# Minibinder against a bacterial DinB family protein: interface notes

The target was a DinB family protein from Bacteria, and the binder was a 70-residue minibinder of three helices. Structures and binding effects here were all computed; none was measured.

Target sequence: MLTKDDLLQSLLAECDIAVHLFGKLPAGAMDYRPSENQRTTRELLQYLGFCGIGALSAMTDGNWDGYQAWAERLGKRSVDDFVSTMEEQKAALTEAFAQLTEDDMLRDATLPVGTVVSLERALMETALKWLVGYRMQLFLYAKAAGNDEIWTPDCWVGVSMPRDAAPAE

Starting design: MKLSKEELIALMDEFNEAFDALTEKQGGKESPFLRSMRESIGKMIDEDKLEDIDEEFLYDMIFEMKAAIQ

A model of the two together, with the target as the first chain:
């Protein structure tokens, strides 16, 4: 059985991987976008800065207001502040989880489209899913914007690893 | 480029249509998250705070509602 702390550690790890990938962005990357109707790297970083704690707040509160408050506080920061923004999000996630019991994690929550699930499932379906998906986007953005050096360890673990240390295929 | 105010109003009409259809499918029970989102975005439009609106997330929610209606 997953514990409350197991979920928290997964969310914090995604934040750490995003910070690592931020450090891998090549010069000029902030204005890169895959297409006209997708976020730029700048906008993606701003979203990553709050989407975890924003989703947690929305699922625990059962409304948008908590999400929007976090979007205003963390989601409008300069990307130069991304590392400190992510540290603030990690602290907020940690504090929010400290206020939840294991029994709270099993209580009903409502997903955005109205499906009722446990709070732990709702956090997996929103906060965790969003962080993982946007972190993967950031990895692809960094490559597309010009960093061909990053690979699987950067994307999934958040570490730099020489390719000559890669497992044999 | 960001959507104009007119384009955002049209997109919110689409949001509201999907929201009403989803609510009907759910026996008249509104999603608290989507209701709050509707109210907040409506206020941002009314206050001309268009830059605060996450257009991609708004599209994503509209498509999720339409998928849930099917």
């Amino acid at each position: 059985m997953l514990t409350k702390d197991d979920l928290l550690q997964s969310l914090l790890a995604e934040c750490d991987i995003a910070v690592h990938l931020f450090g891998k962005l090549p010069a000029g990357a902030m204005d890169y976008r895959p297409s006209e109707n997708q976020r730029t790297t700048r906008e993606l970083l701003q979203y990553l800065g709050f989407c975890g704690i924003g989703a947690l707040s929305a699922m625990t509160d059962g409304n948008w207001d908590g999400y929007q408050a976090w979007a205003e506080r963390l989601g409008k920061r300069s990307v130069d502040d991304f590392v400190s923004t992510m540290e603030e999000q990690k602290a907020a996630l940690t504090e929010a989880f400290a206020q939840l019991t294991e029994d709270d994690m099993l209580r009903d929550a409502t997903l955005p489209v109205g499906t009722v699930v446990s709070l732990e499932r709702a956090l997996m379906e929103t906060a965790l899913k969003w962080l993982v998906g946007y972190r993967m986007q950031l990895f692809l953005y960094a490559k597309a914007a010009g960093n061909d050096e990053i690979w699987t360890p950067d994307c999934w673990v958040g570490v730099s690893m020489p390719r000559d240390a890669a497992p044999a295929e | 480029m960001k959507l104009s105010k007119e384009e955002l109003i049209a997109l919110m009409d689409e949001f509201n249509e999907a929201f009403d259809a989803l609510t009907e499918k759910q026996g008249g029970k509104e999603s608290p998250f989507l209701r709050s989102m509707r109210e907040s975005i409506g206020k941002m439009i009314d206050e001309d705070k268009l830059e605060d609106i996450d257009e991609e997330f708004l599209y994503d929610m509209i498509f999720e509602m339409k998928a849930a209606i099917q």

## How the starting design sat

In the model, the end of the binder's helix 1 met a target strand edge: Leu22 packed on the target's Val113, and Gln26 hydrogen-bonded to that residue's backbone. In the following loop, Ser31 hydrogen-bonded to the backbone of the target's Pro112.

Helix 2 ran past the target's Trp64. Phe33, Ser36, Met37 and Ser40 packed there, Leu34 lay on Pro112 and Val113, and Met44 reached Gln68. The next loop and helix 3 supplied charge: Asp52 paired with the target's Lys76, while Asp54 and Glu56 both paired with its Arg39. Phe57 sat between the target's Trp64 and Trp130.

Each mutant below was compared with the current lead, the best design up to that point.

## Helix 3 beside the target's Arg39

The Glu56 to Tyr mutant — a keeper, predicted to bind the target far better, and so the current lead. Glu56 had packed on and paired with the target's Arg39. Tyr56 hydrogen-bonded to the target's Arg33 and Glu43 and packed on Gln38, Arg39 and Glu43, while the binder's Ser36 lost its packing on Trp64. A likely reason is that tyrosine offers both a broad ring and a polar hydroxyl.

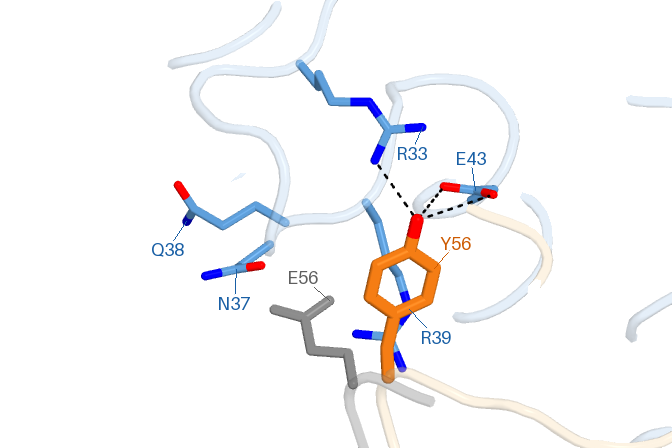
Glu56 to Tyr, with the old side chain in gray, the new one in orange and the target's Arg33, Asn37, Gln38, Arg39 and Glu43 in blue. In every panel, a dashed line is a polar contact in that particular model; the description keeps to bonds found in a majority of the models.

Consider Tyr59 to Arg, which was predicted to leave binding about as it was; the current lead stayed. Neither side chain held a steady contact with the target, so there was probably little here to gain or lose.

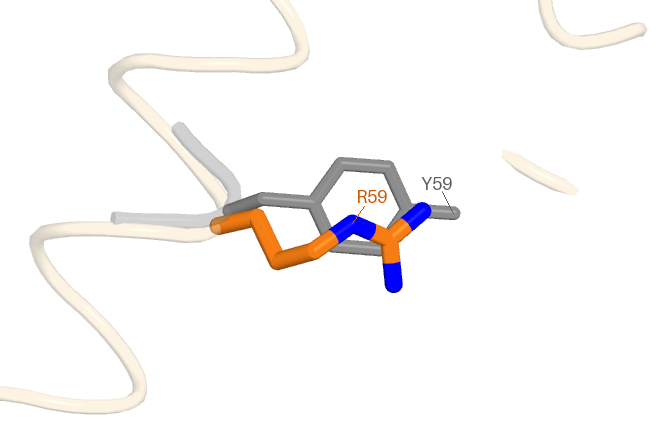
Tyr59 to Arg on helix 3, with no target residue close enough to be drawn.

## Helix 2 between Pro112 and Trp64

For the Leu34 to Phe, Glu64 to Gln mutant, the predicted strength of binding shrank by a large margin, and the mutations were dropped. Leu34 had packed on the target's Pro112; Phe34 covered Pro112 and Val113. Residue 64 only grazed Val113 before and after. These contacts do not explain the loss, and the pair leaves its source open.

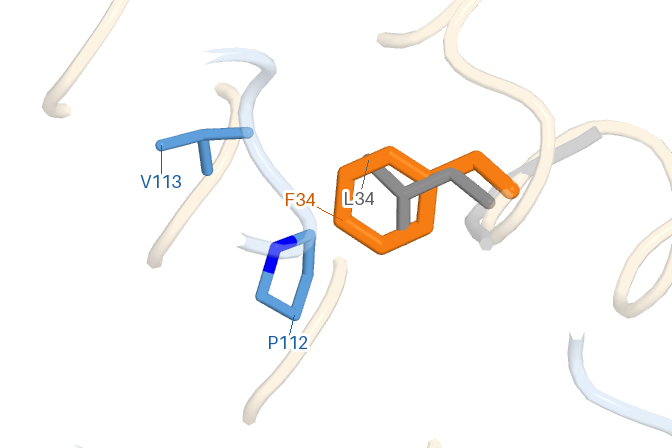
Leu34 to Phe beside the target's Pro112 and Val113.

With Gln26 to Arg and Tyr56 to Gln, the predicted association seemed to deteriorate severely, and the lead was unchanged. Arg26 moved its hydrogen bond from the backbone of the target's Val113 to that of Gly114, and packed there too. Gln56 kept only packing on Arg39, losing the hydrogen bonds to Arg33 and Glu43. That loss may well have mattered, but the two mutations were not separated.

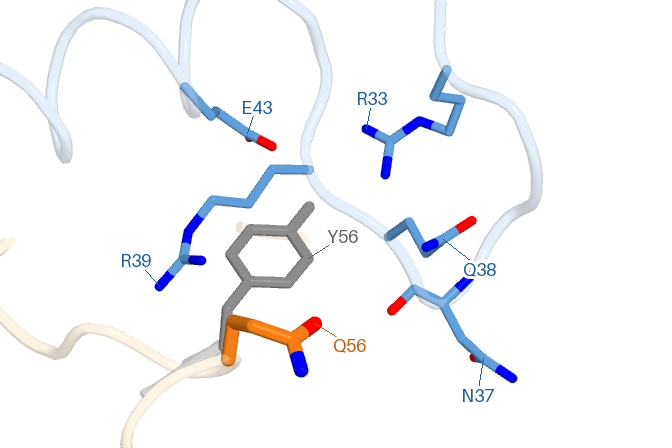
Tyr56 to Gln near the target's Arg33, Asn37, Gln38, Arg39 and Glu43.

Effect on affinity, Ser40 to Val: none expected, so the lead stood. Both side chains packed on the target's Trp64, and the binder's Ser36 regained contact with Trp64 and a hydrogen bond to Asp65. Serine and valine are both small, which may be why the exchange passed quietly.

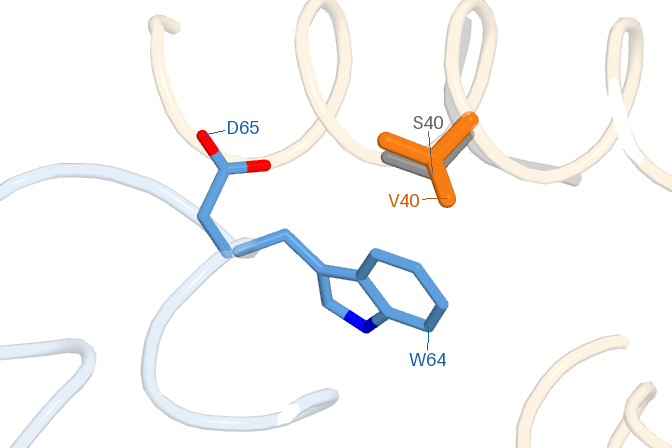
Ser40 to Val beside the target's Trp64 and Asp65.

The Leu34 to Lys, Glu64 to Lys mutant — a drop, predicted to bind the target far worse. Leu34 had rested on the target's Pro112, and Glu64 had skimmed Val113. The model gave no trustworthy placement for the mutant, so its new contacts cannot be read. A charged lysine is probably a poor stand-in for leucine against proline, though the mutations came together.

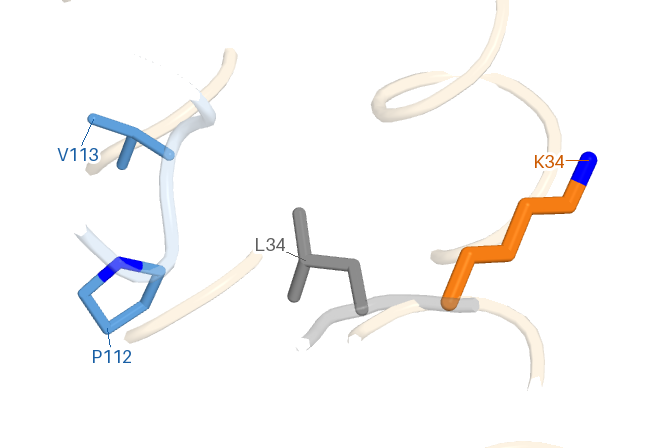
Leu34 to Lys beside the target's Pro112 and Val113.

Consider Met37 to Asp with Asp60 to Glu, which was predicted to worsen binding greatly; the lead held. Met37 had packed on the target's Trp64, where Asp37 made a hydrogen bond instead. Glu60 gained a salt bridge with Arg39, and Phe33 gained contacts with Gly62, Trp64 and Thr110. Against that, Leu34 lost Pro112, Ser36 its bond to the Trp64 backbone, and Met44 its packing on Gln68. The likeliest cost was nonpolar packing, although neither mutation was isolated.

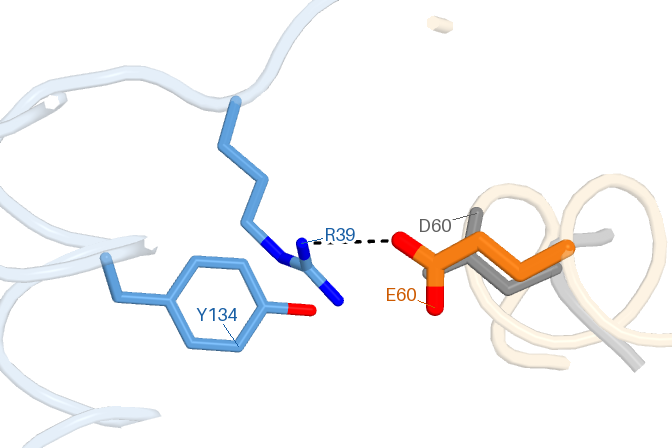
Asp60 to Glu near the target's Arg39 and Tyr134.

## Around the edges of the interface

For the Pro32 to Glu, Tyr56 to Trp mutant, the predicted strength of binding shrank plainly, and the lead was kept. Residue 32 made only glancing contact with the target either way. Trp56 packed on the target's Asn37, Gln38 and Arg39 and bonded to Glu43, but lost the hydrogen bond to Arg33; the binder's Asp54 also lost its salt bridge with Arg39. Fewer polar links may account for the drop, though Glu32 could have contributed.

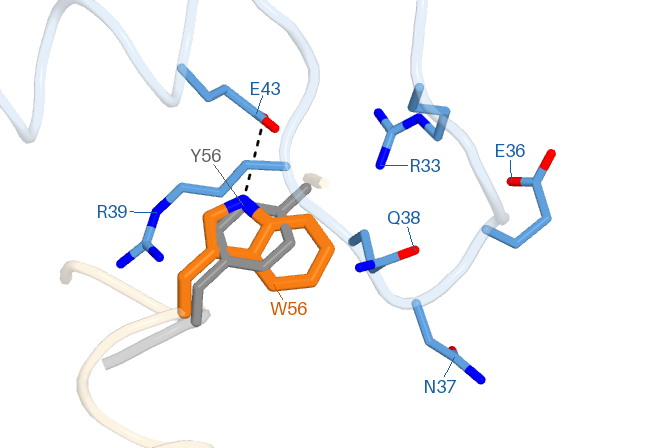
Tyr56 to Trp near the target's Arg33, Glu36, Asn37, Gln38, Arg39 and Glu43.

With Leu22 to Glu, the predicted association seemed to deteriorate severely, and the mutation was not carried forward. Leu22 had packed on the target's Val113; the mutant had no reliable modelled placement. As this was a single mutation, the loss belongs to position 22, probably because a charged side chain suits a valine contact badly.

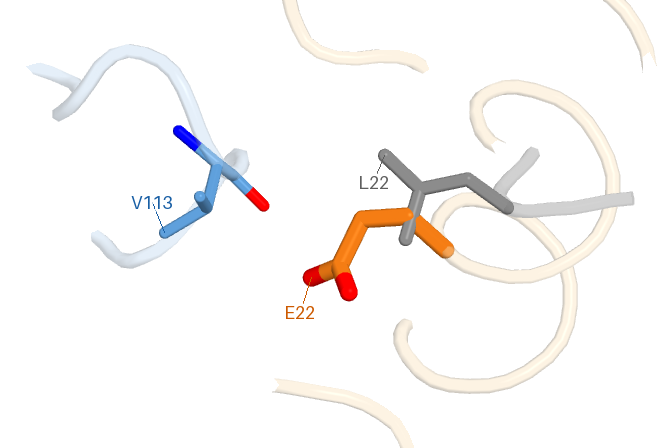
Leu22 to Glu beside the target's Val113.

Effect on affinity, Asp52 to Glu with Met65 to Lys: strongly detrimental, by prediction, and the lead remained. Asp52 had paired with the target's Lys76 while lying close to the like-charged Glu72, and Met65 had only grazed Val113. No dependable pose came back, so contacts cannot explain the result. Glu52 kept the negative charge, which makes Lys65 the sharper chemical change, but not a proven cause.

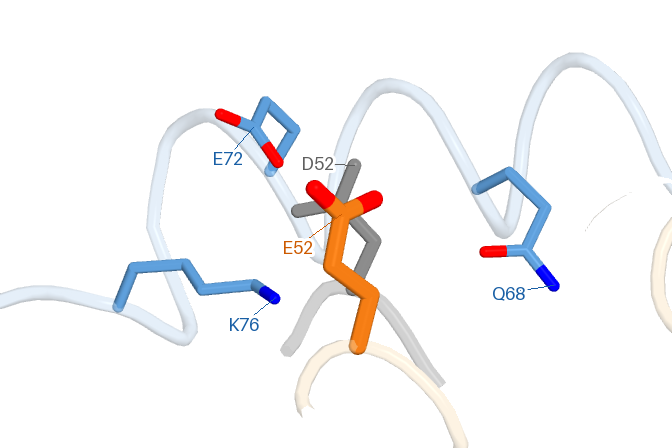
Asp52 to Glu near the target's Gln68, Glu72 and Lys76.

## The start of helix 2 and the loop before it

The Phe33 to Leu, Leu34 to Met mutant — a keeper, predicted to bind the target better, and the new current lead. Leu33 held Phe33's contacts with the target's Ala58, Asn63, Trp64 and Pro112, then added Gly62 and a hydrogen bond from its own backbone to Trp64. Met34 stayed on Pro112, and the binder's Met61 joined it there. Both positions remained nonpolar, so a closer fit is a reasonable guess; the pair shares the credit.

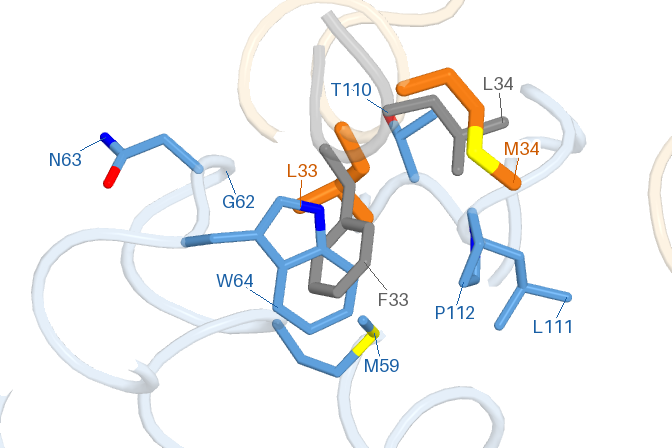
Phe33 to Leu and Leu34 to Met among the target's Met59, Gly62, Asn63, Trp64, Thr110, Leu111 and Pro112.

Consider Ser31 to Thr with Tyr56 to Glu, which was predicted to worsen binding greatly; the lead was unchanged. Ser31 had hydrogen-bonded to the backbone of the target's Pro112, and Tyr56 had held Arg33 and Glu43. The mutant's pose was too uncertain to read. Glu56 placed a negative charge back near the target's Glu43, a plausible handicap, but Thr31 cannot be cleared.

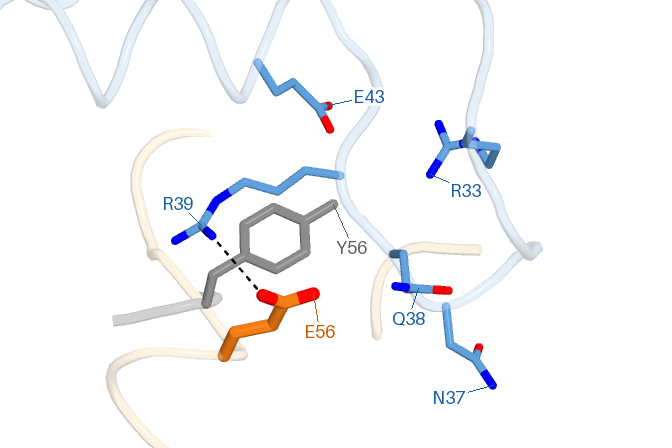
Tyr56 to Glu near the target's Arg33, Asn37, Gln38, Arg39 and Glu43.

For the Ser31 to Ala, Tyr59 to Arg mutant, the predicted strength of binding grew, and this became the current lead. Ala31 gave up the hydrogen bond to the Pro112 backbone and packed on the target's Val113 instead. Arg59 again made no steady contact. Since that mutation alone had changed little in an earlier lead, the gain probably came from Ala31, whose small nonpolar side chain suits valine.

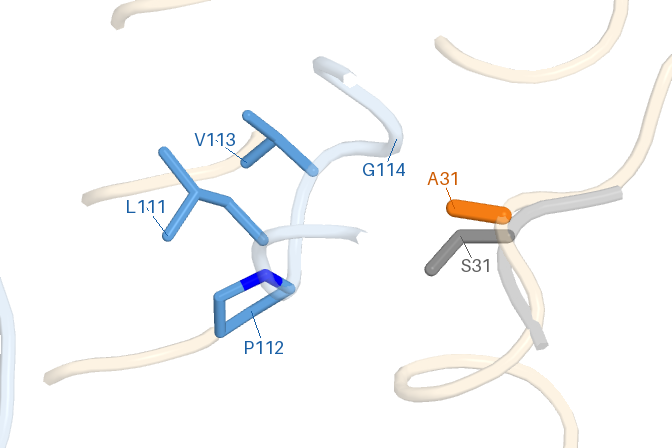
Ser31 to Ala near the target's Leu111, Pro112, Val113 and Gly114.

With Gln26 to Arg and Ala68 to Val, the predicted association seemed to hold at about the same level, so the lead stayed. Arg26 exchanged a hydrogen bond to the Val113 backbone for one to the Gly114 backbone, plus packing there. Val68 packed on the target's Val113, as Ala68 had. Like contacts replacing like may explain the even result.

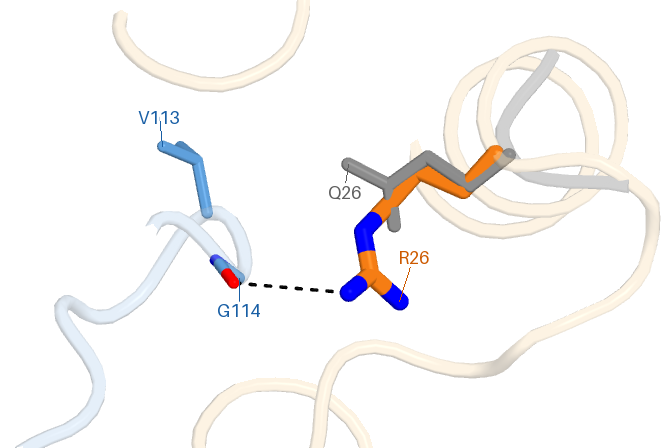
Gln26 to Arg beside the target's Val113 and Gly114.

## Trp64, Pro112 and the outer contacts

Effect on affinity, Leu33 to Phe with Phe57 to Leu: detrimental, by prediction, and the lead was retained. Phe33 lost the target's Gly62 and Asn63 and the backbone hydrogen bond to Trp64. Leu57 kept Trp64 and Tyr67 but lost Trp130, and Met61 came away from Pro112. New contacts from Ser36 to Trp64 and from Asp60 to Tyr134 evidently did not compensate. Leucine's smaller size may explain the lost Trp130 contact, but the two mutations cannot be weighed separately.

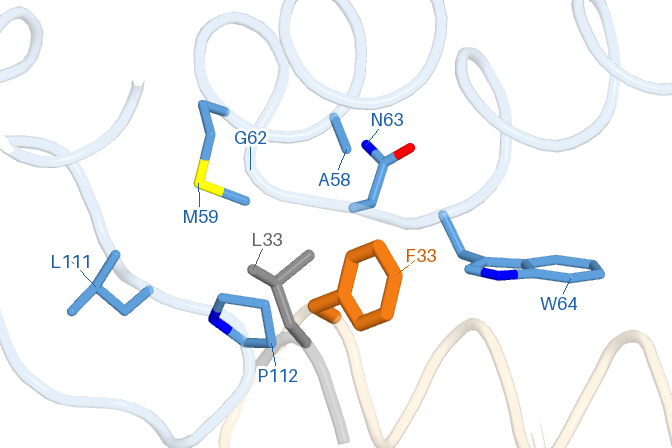
Leu33 to Phe among the target's Ala58, Met59, Gly62, Asn63, Trp64, Leu111 and Pro112.

The Met34 to Lys, Asp52 to Pro mutant — a drop, predicted to bind the target far worse. Met34 had packed on the target's Pro112, and Asp52 had paired with Lys76. No trustworthy pose emerged. The mutations put a charge in a nonpolar spot and removed a charged partner; either could plausibly have hurt.

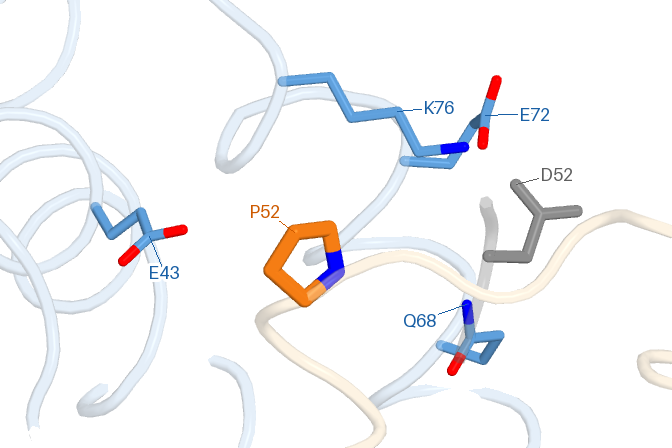
Asp52 to Pro, laid onto the earlier design's pose, near the target's Glu43, Gln68, Glu72 and Lys76.

Consider Tyr56 to Gln with Met61 to Glu, which was predicted to worsen binding greatly; the lead did not change. Gln56 again kept only Arg39, losing its other target contacts. Glu61 merely skimmed Pro112, where Met61 had packed, while the binder's Glu64 picked up Val113. Lost packing at both positions is a likely cause, in unknown shares.

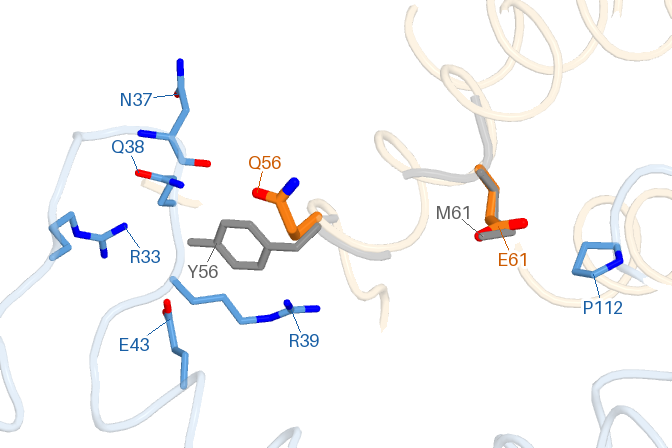
Tyr56 to Gln and Met61 to Glu near the target's Arg33, Asn37, Gln38, Arg39, Glu43 and Pro112.

For the Ser40 to Val mutant, now tried in the newer lead, the predicted strength of binding persisted, and the lead stood. Ser40 had no steady contact in this version. Val40 packed on the target's Gln68, but the binder's Met44 let go of it, and Asp60 gained a hydrogen bond to Tyr134. One contact on Gln68 seems simply to have replaced another.

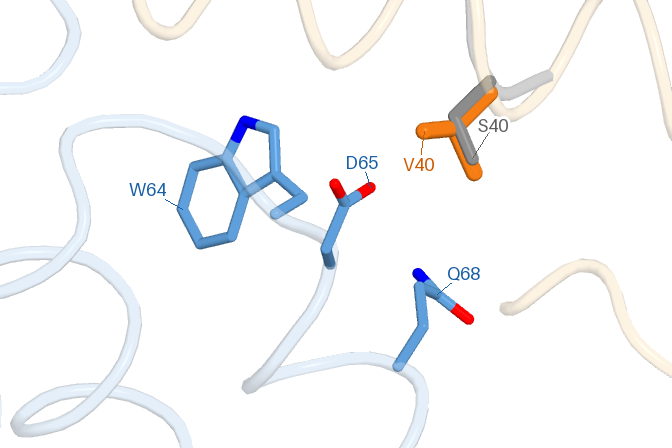
Ser40 to Val near the target's Trp64, Asp65 and Gln68.

With Ala68 to Val on its own, the predicted association seemed to hold, and the lead was not replaced. Both side chains packed on the target's Val113. The slightly larger valine found no new partner, which fits the unchanged prediction.

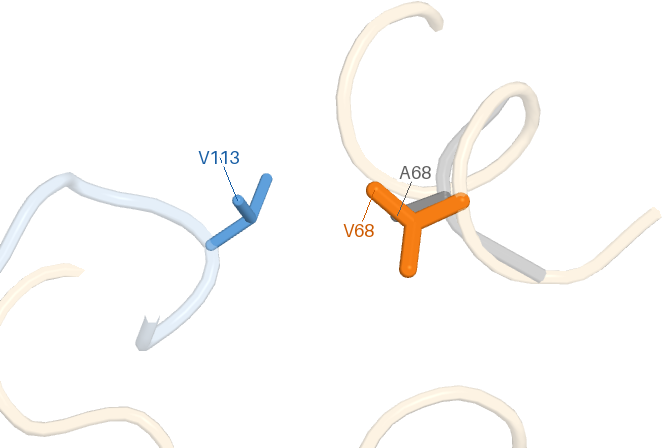
Ala68 to Val beside the target's Val113.

## The final design

The best design overall was the Ser31 to Ala, Tyr59 to Arg mutant, which also carried Phe33 to Leu, Leu34 to Met and Glu56 to Tyr. It was predicted to bind far better than the start, with a confident modelled interface.

Final design: MKLSKEELIALMDEFNEAFDALTEKQGGKEAPLMRSMRESIGKMIDEDKLEDIDEYFLRDMIFEMKAAIQ

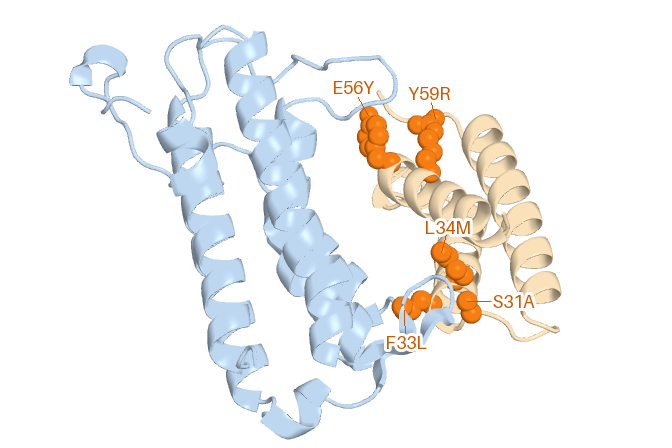
The whole final complex, target in pale blue and binder in pale orange, with side chains that differ from the start as orange spheres.

## What this target wants from a binder

The predictions favor tyrosine at position 56, facing the target's Arg33, Arg39 and Glu43. It clearly beat glutamate in a direct swap; glutamine, tryptophan and a return to glutamate all appeared in weaker mutants, each with a second mutation.

They also favor nonpolar side chains against Pro112, Val113 and Trp64. Leu22 has the firmest support, since glutamate there failed alone. Leucine or methionine served at 34, while phenylalanine and lysine appeared only in losing pairs. Leucine at 33, alanine at 31, and methionine at 37 and 61 look sensible, but rest on paired mutations. So does the large aromatic Phe57, which reached Trp130.

Asp52, opposite Lys76, is best left alone: both replacements came in failing pairs. Asp54, paired with Arg39, was never mutated.

Positions 40, 59 and 68 tolerated the changes tried, and arginine at 26 was harmless in one of its two pairs. The main thing to avoid is an acidic or lysine side chain where the binder needs nonpolar packing on Val113, Pro112 or Trp64.